A tyrosine on the target's first helix lay at the centre of the site, touched by all three CDR loops of the starting nanobody. The target was a type II toxin-antitoxin system HicA family toxin from Pelistega suis. None of these binders was made or assayed, so every structure and every effect on binding is a computed prediction.

Target sequence: MSTIEKLYERLRKIPPPKDFKFEQLITLLTHFGCSLHEQRGGSSHKYFIFNSSRYGIVRLDMAKPHPSSNLKPYQIKAALLFINKYGII

Starting nanobody: EVQLVESGGGLVQAGGSLRLFCAASGFTFSIYGMAWLRQAPGKRREWVALINTFDRTEYADSVKDRFTISRDNAKNTVSLQMNSLKPEDTAIYFCARSFGRDATLWGQGTQVTVSS

A model of the two together, with the target as the first chain:
């Protein structure tokens, strides 16, 4: 299994992992064609862009956790909903 | 070993129905999308139907509303119900494993022949 396949398998685990890093989500989503951008107001305010053939340009807003980069459970759920809704994986 | 094995092909009259099955083994089925592709003689292989890891489905326009893809993660199977078959549906049908939009594995195929 590739690194990307392992990341996706971990992201989908029940219960959600407590140590899934924001950087690992970047790696996963950019592999499938998302791009990461910063919002005004600071480096912790990020969003992913995906160009859906059906829905046009769509985005997932996410604040990078600090001081740890571990995603919160609600952020993992939001990422999975984004992947599902737009068929990213 | 990692493999996909198609079954259920055969000869059917136009307007009839056929159900294809694909058995997967040797990999974690639930993290992959699954698809059916087909190749008619002298034509390029074309996608037919896709089902992702969240059971969302997509269909080629030529088969929409006639074909239904489904999966059973407990049995590691994917199926294609084909209704209202037409002679132009005649092809070798391949089951494929996908990760995102990339087919990463496919089987040997099963022949479907639709007579007029």

Numbering runs sequentially along each chain, with no antibody scheme. That tyrosine, the target's Tyr8, shared its helix with Ile4, Glu5, Glu9 and Arg12. Beside it lay the target's Phe32, a second helix carrying Leu80 and Ile83 through Tyr86, a tail ending at Ile89, and a loop bearing Arg54. The binder's CDR1 and CDR3 lay mainly against the first helix, while CDR2 reached across to the second.

## Trial 1: positions 28 and 56

With Thr28→Val and Arg56→Tyr, the nanobody was predicted to bind more tightly, and it became the current lead. Position 28 in CDR1 only grazed the target's Met1 and Glu9, before and after. In CDR2, Arg56 had hydrogen-bonded to the backbone of the target's Asn84 and Lys85, but sat close to its like-charged Arg54. The tyrosine packed against Arg54, Lys85, Tyr86 and Gly87, and the binder's Asn52 and Thr53 gained hydrogen bonds to the target's Ile89 backbone. A neutral ring plausibly suited this positive patch better, although the pair was not separated here.

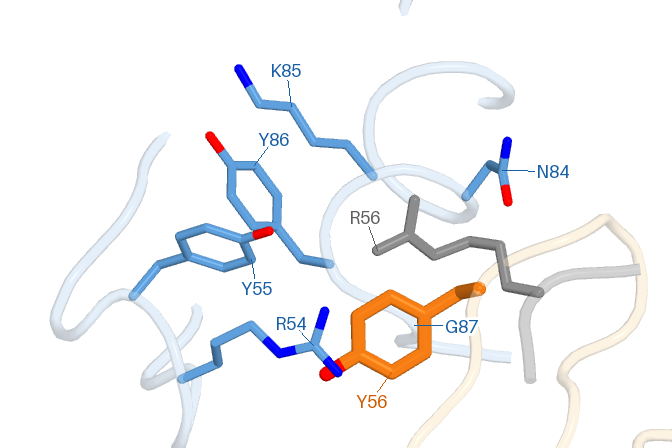
Arg56→Tyr beside the target's Arg54, Lys85, Tyr86 and Gly87, with the old side chain gray, the new one orange and target residues blue. Dashes in these pictures mark polar contacts in a single prediction; the discussion ignores those that don't recur across predictions.

## Trial 2: positions 30 and 99

Ser30→Ile with Phe99→Val sharply reduced predicted binding, leaving no reliable pose. In the current lead, Ser30 made a backbone hydrogen bond to the target's Arg12, and Phe99 of CDR3 lay against the target's Ile4, Glu5, Tyr8, Phe32 and Ile89. Valine was probably too short to span that largely hydrophobic surface, but the isoleucine may have contributed.

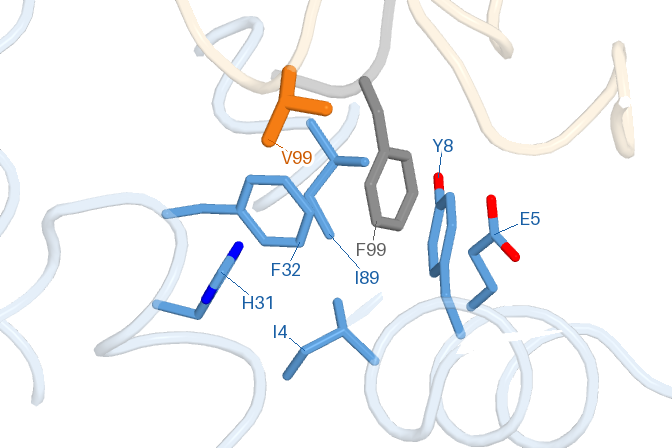
Phe99→Val among the target's Ile4, Glu5, Tyr8, Phe32 and Ile89.

## Trial 3: positions 32 and 99

Tyr32→Thr and Phe99→Asp together were expected to hurt badly, and no dependable complex emerged. The binder's Tyr32 had packed on and hydrogen-bonded to the target's Glu5, which threonine would struggle to reach. Aspartate would put a negative charge near that glutamate and among nonpolar side chains. Either could explain the loss.

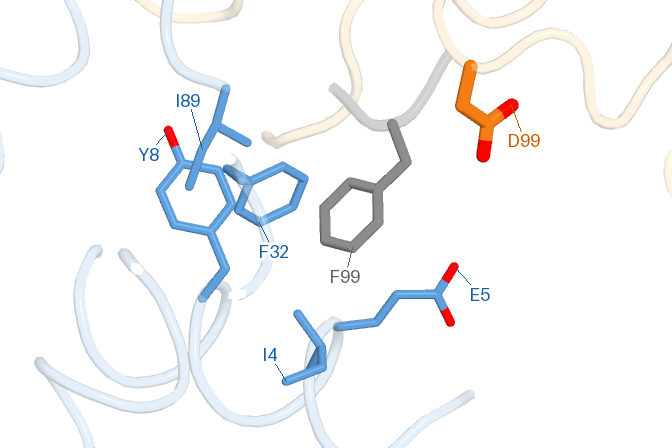
Phe99→Asp, overlaid on the earlier pose, near the target's Ile4, Glu5, Tyr8, Phe32 and Ile89.

## Trial 4: positions 30 and 57

Predicted binding was improved by Ser30→Leu with Thr57→Asp, and both were carried forward. Leucine kept the backbone hydrogen bond to the target's Arg12 and added packing against it, presumably using the arginine's aliphatic stem. Asp57 retained threonine's backbone hydrogen bond to the target's Arg54. Its charge may have suited that neighbour, but no salt bridge appeared, and neither replacement could be credited alone. The binder's Phe99 meanwhile lost its packing on Tyr8.

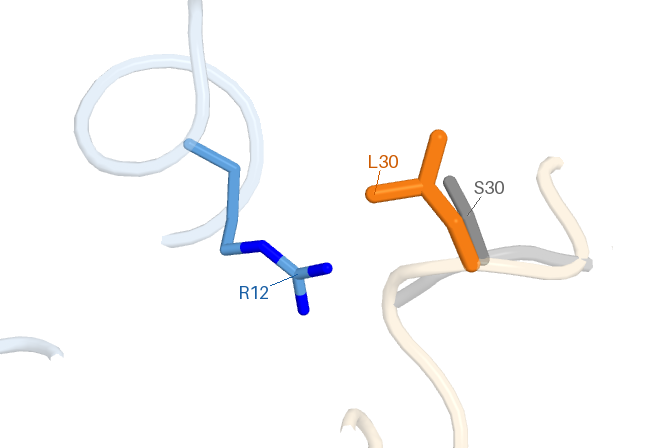
Ser30→Leu beside the target's Arg12.

## Trial 5: positions 99 and 100

The variant carrying Phe99→Gly and Gly100→Asn was predicted to bind far more weakly and could not be placed with confidence. Glycine removed the ring that had covered the target's Ile4, Glu5 and Phe32. Gly100 had only brushed that Phe32, though replacing it could also have constrained the shape of CDR3.

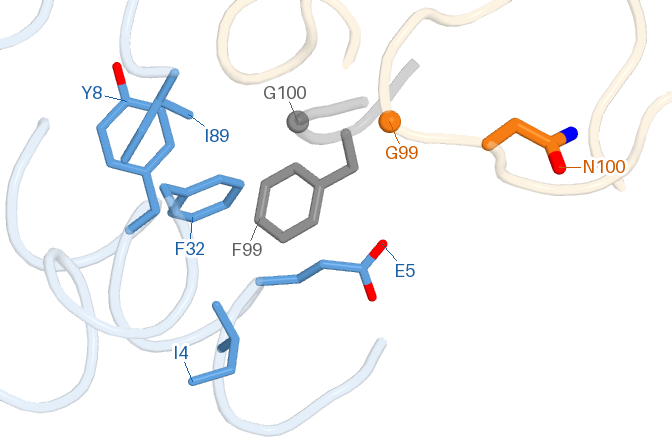
Phe99→Gly and Gly100→Asn, overlaid on the earlier pose, near the target's Ile4, Glu5, Tyr8 and Phe32.

## Trial 6: position 56

Tyr56→Arg, on its own, greatly reduced predicted binding. The arginine hydrogen-bonded to the target's Asn84 and packed on Lys85, but gave up the ring's packing on Arg54, Tyr86 and Gly87. The binder's Asn52 also lost its hold on Gly87 and Ile89, and Leu30 its hydrogen bond to Arg12. This isolated the value of the tyrosine, which seemed both to cover its own patch and to steady its neighbours.

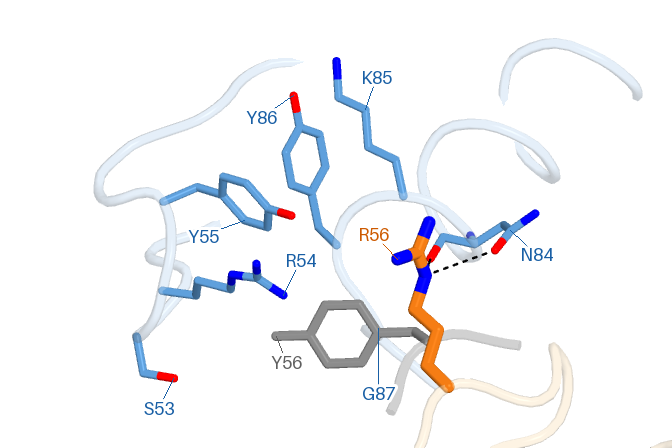
Tyr56→Arg near the target's Arg54, Asn84, Lys85, Tyr86 and Gly87.

## Trial 7: positions 30 and 56

Combining Leu30→Arg with Tyr56→Arg was expected to hurt severely. Arg30 traded packing on the target's Arg12 for a salt bridge with Glu9. Arg56 held only Asn84, and the binder's Asn52 and Thr53 lost hydrogen bonds to the target's Ile89 backbone. Whatever the salt bridge was worth, it did not make up for the losses.

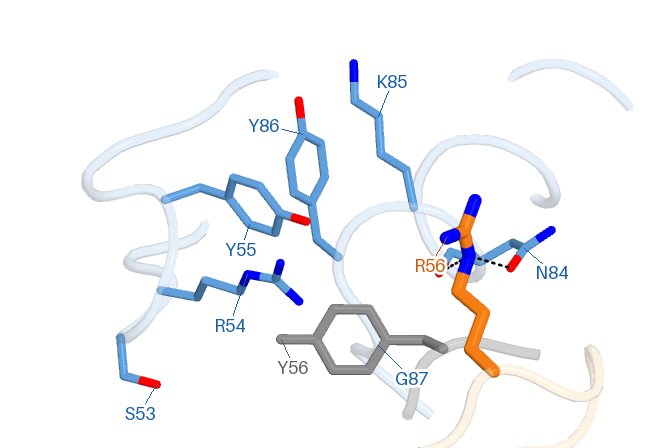
Tyr56→Arg, in the variant with Arg30, near the target's Arg54, Asn84, Lys85 and Gly87.

## Trial 8: positions 54 and 100

Phe54→Ile with Gly100→Asn left predicted binding much reduced, with no trustworthy pose. The binder's Phe54 had bridged the two helices, packing on the target's Arg12, Leu80 and Asn84. A shorter, branched side chain may not have spanned that gap, but the loss of glycine in CDR3 clouded the attribution.

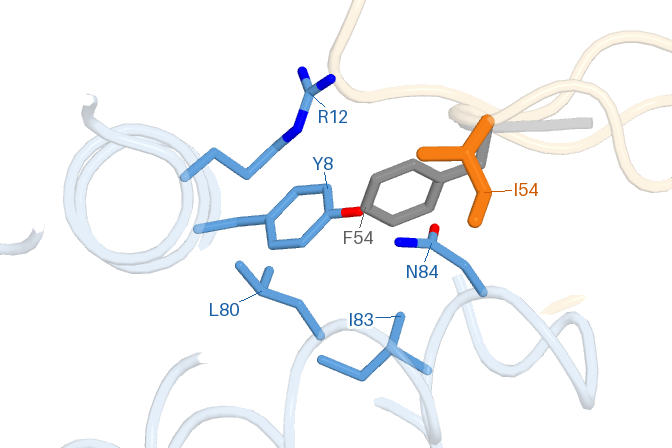
Phe54→Ile among the target's Tyr8, Arg12, Leu80, Ile83 and Asn84.

## Trial 9: positions 31 and 99

After Ile31→Val and Phe99→Leu, the nanobody was predicted to bind much more weakly. Ile31 had packed on the target's Glu5, Tyr8 and Glu9, whereas valine merely skimmed Tyr8 and Arg12. Leu99 still reached the target's Glu5 and Phe32 but not Ile4. The binder's Arg101 gained a hydrogen bond to the Gly87 backbone, while its Leu30 and Asn52 lost contacts. Both replacements stayed hydrophobic, suggesting that size mattered at one position or both.

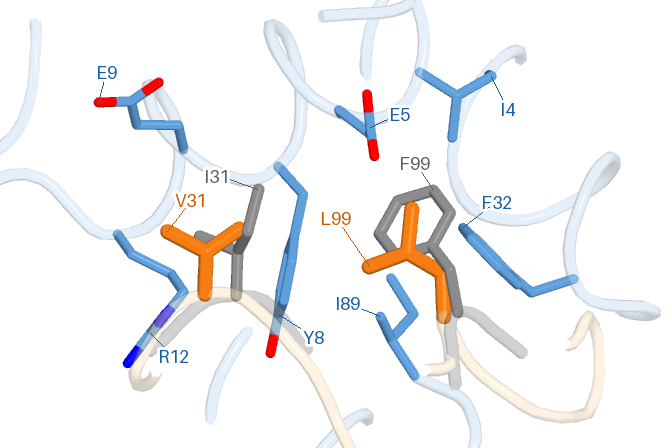
Ile31→Val and Phe99→Leu against the target's Ile4, Glu5, Tyr8, Glu9 and Phe32.

## Trial 10: positions 30 and 56

Restoring the starting residues through Leu30→Ser and Tyr56→Arg brought a large drop in predicted binding. Serine scarcely met the target's Arg12, arginine packed only on Asn84, and CDR2 again lost hydrogen bonds to the Ile89 backbone. Since Arg56 had been so costly alone, the serine's share was unclear.

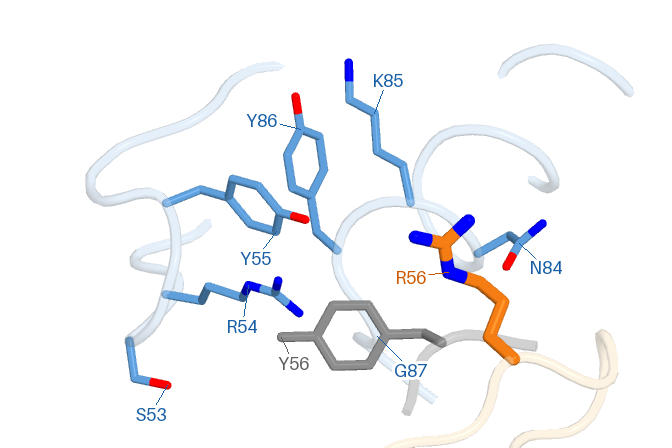
Tyr56→Arg, in the variant with Ser30, near the target's Arg54, Asn84, Tyr86 and Gly87.

## Trial 11: position 52

Asn52→Arg was expected to help, and this variant became the current lead. The binder's asparagine had hydrogen-bonded to the target's Asn84 and the Ile89 backbone, and packed on Gly87. Arginine hydrogen-bonded to the Gly87 backbone and packed on both Gly87 and Ile89. The gain came even though the binder's Asp55 and Tyr56 also lost hydrogen bonds to Asn84. A long stem with a positive tip probably fitted the tail's mix of nonpolar surface and backbone carbonyls.

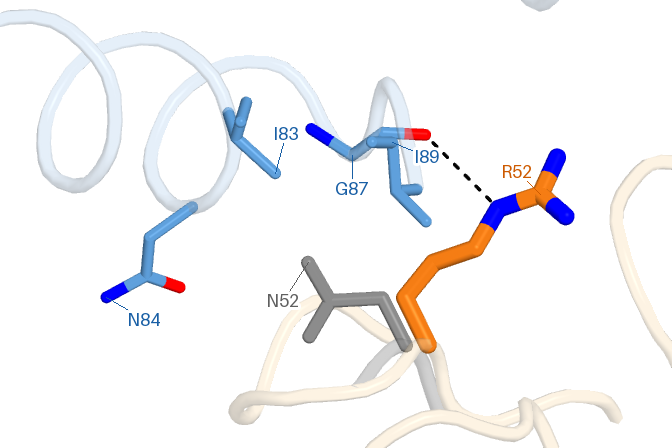
Asn52→Arg beside the target's Asn84, Gly87 and Ile89.

## Trial 12: positions 56 and 100

With Tyr56→Lys and Gly100→Phe, predicted binding fell steeply and the pose became uncertain. Lysine removed the ring from the target's Arg54, Tyr86 and Gly87 and returned a positive charge to that patch. Phenylalanine added bulk where glycine had just grazed the target's Phe32, so crowding was also possible.

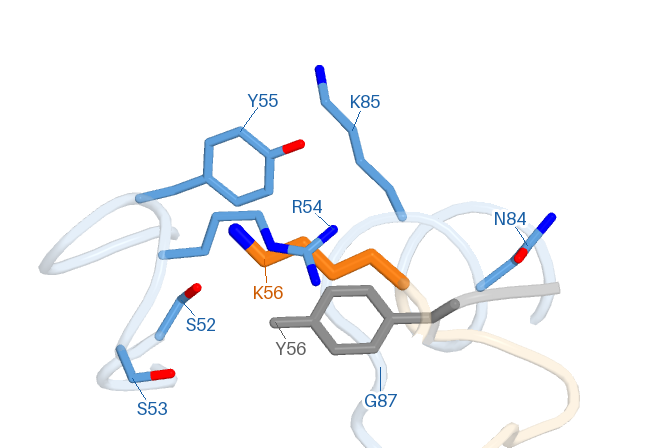
Tyr56→Lys, overlaid on the earlier pose, near the target's Arg54, Asn84, Lys85 and Gly87.

## Trial 13: positions 56 and 57

Tyr56→Arg with Asp57→Thr gave a design predicted to bind far more weakly. Arg56 hydrogen-bonded to the target's Lys85 backbone but sat near the like charge of Arg54, and Thr57 made no lasting contact. The binder's Thr53 gained a backbone hydrogen bond to Arg12 but lost its main-chain pairing with Ile89. Having Arg52 in place evidently did not rescue this combination.

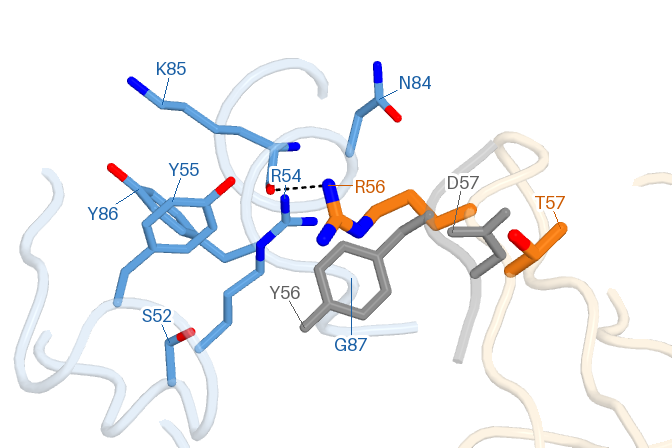
Tyr56→Arg and Asp57→Thr near the target's Arg54, Tyr55, Lys85 and Gly87.

## Trial 14: positions 52 and 53

Arg52→Phe and Thr53→Val were together expected to hurt considerably. Phenylalanine kept the packing on the target's Gly87 and Ile89 but not the hydrogen bond. The binder's Thr53 had hydrogen-bonded to Tyr8, Arg12 and the Ile89 backbone, whereas valine, similar in shape but lacking the hydroxyl, only brushed Arg12. The binder's Val28, Leu30 and Phe54 also lost packing. Losing the polar links probably outweighed a new salt bridge from Asp57 to the target's Arg54.

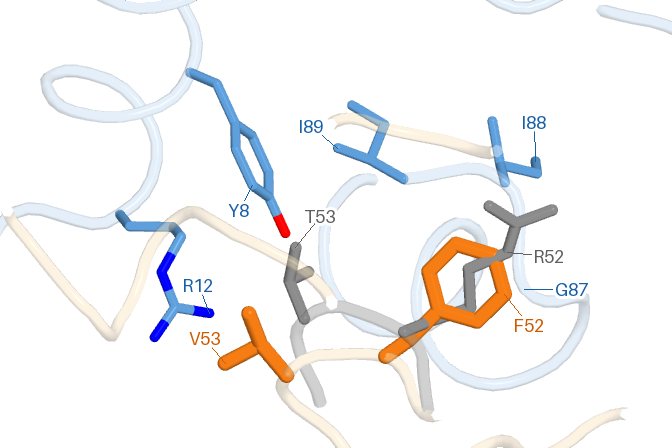
Arg52→Phe and Thr53→Val near the target's Tyr8, Arg12, Gly87 and Ile89.

## Trial 15: position 52

Arg52→Lys left predicted binding essentially unchanged, and the current lead kept its arginine. Lysine reproduced the hydrogen bond to the target's Gly87 backbone and the packing on Gly87 and Ile89. The position seemed to favor a long, positive donor without needing the guanidinium group itself.

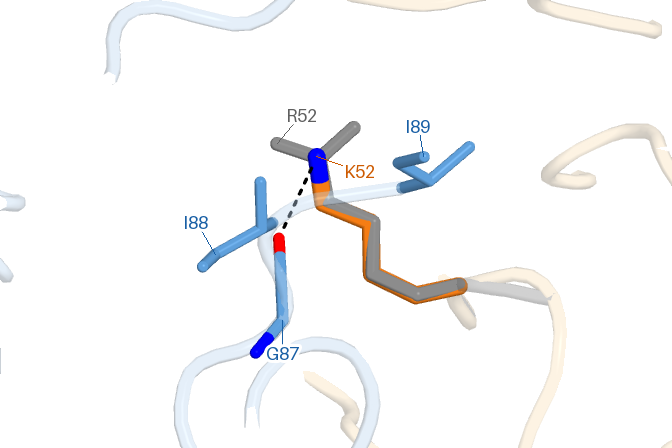
Arg52→Lys beside the target's Gly87, Ile88 and Ile89.

## Trial 16: position 54

Phe54→Leu alone strongly reduced predicted binding. Leucine still packed on the target's Arg12 and Asn84 but no longer on Leu80 or Ile83, and a backbone hydrogen bond gained between the binder's Thr53 and Arg12 did not compensate. The ring's reach into the nonpolar face of the second helix was the likely difference.

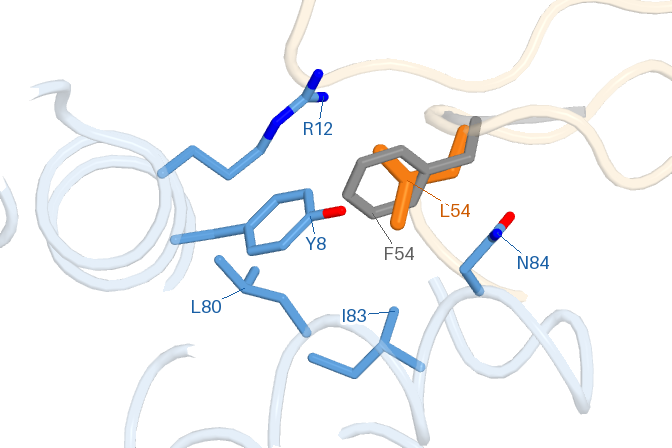
Phe54→Leu among the target's Arg12, Leu80, Ile83 and Asn84.

## What the target wants

The best design was that of trial 11, carrying Thr28→Val, Ser30→Leu, Asn52→Arg, Arg56→Tyr and Thr57→Asp. It was predicted to bind far more tightly than the start, with a confidently modelled interface.

Final nanobody: EVQLVESGGGLVQAGGSLRLFCAASGFVFLIYGMAWLRQAPGKRREWVALIRTFDYDEYADSVKDRFTISRDNAKNTVSLQMNSLKPEDTAIYFCARSFGRDATLWGQGTQVTVSS

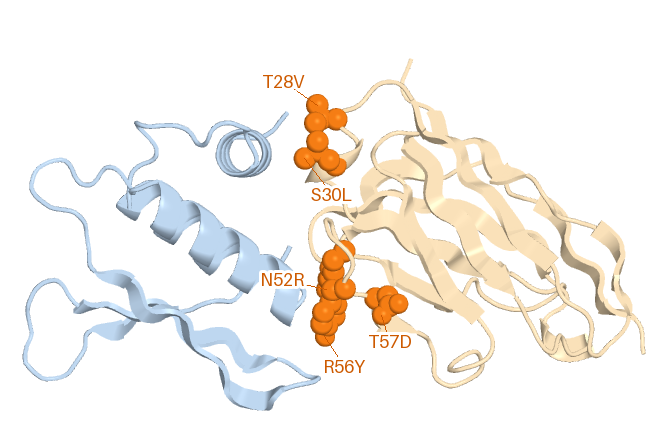
The whole final complex, with the target pale blue, the binder pale orange and side chains that differ from the start as orange spheres.

The predictions favored aromatic rings on the binder: Phe54 against the target's Leu80 and Ile83, Tyr56 over its Arg54, Tyr86 and Gly87, and Phe99 on its Ile4, Glu5 and Phe32. Single replacements supported the first two, while Phe99 was only ever changed alongside another residue. At binder position 52, arginine or lysine suited the target's tail.

Less direct evidence favored keeping the binder's Thr53 as a polar link between the target's Tyr8, Arg12 and Ile89, with Leu30, Ile31 and Tyr32 along the first helix. Val28 and Asp57 were retained without their separate worth being shown.

The predictions argued against a positive side chain at binder position 56 and against smaller ones at 54 or 99. Every variant that replaced Gly100 also fared poorly, though always with another change. An added salt bridge or hydrogen bond was no reason to give up the packing and backbone contacts already in place.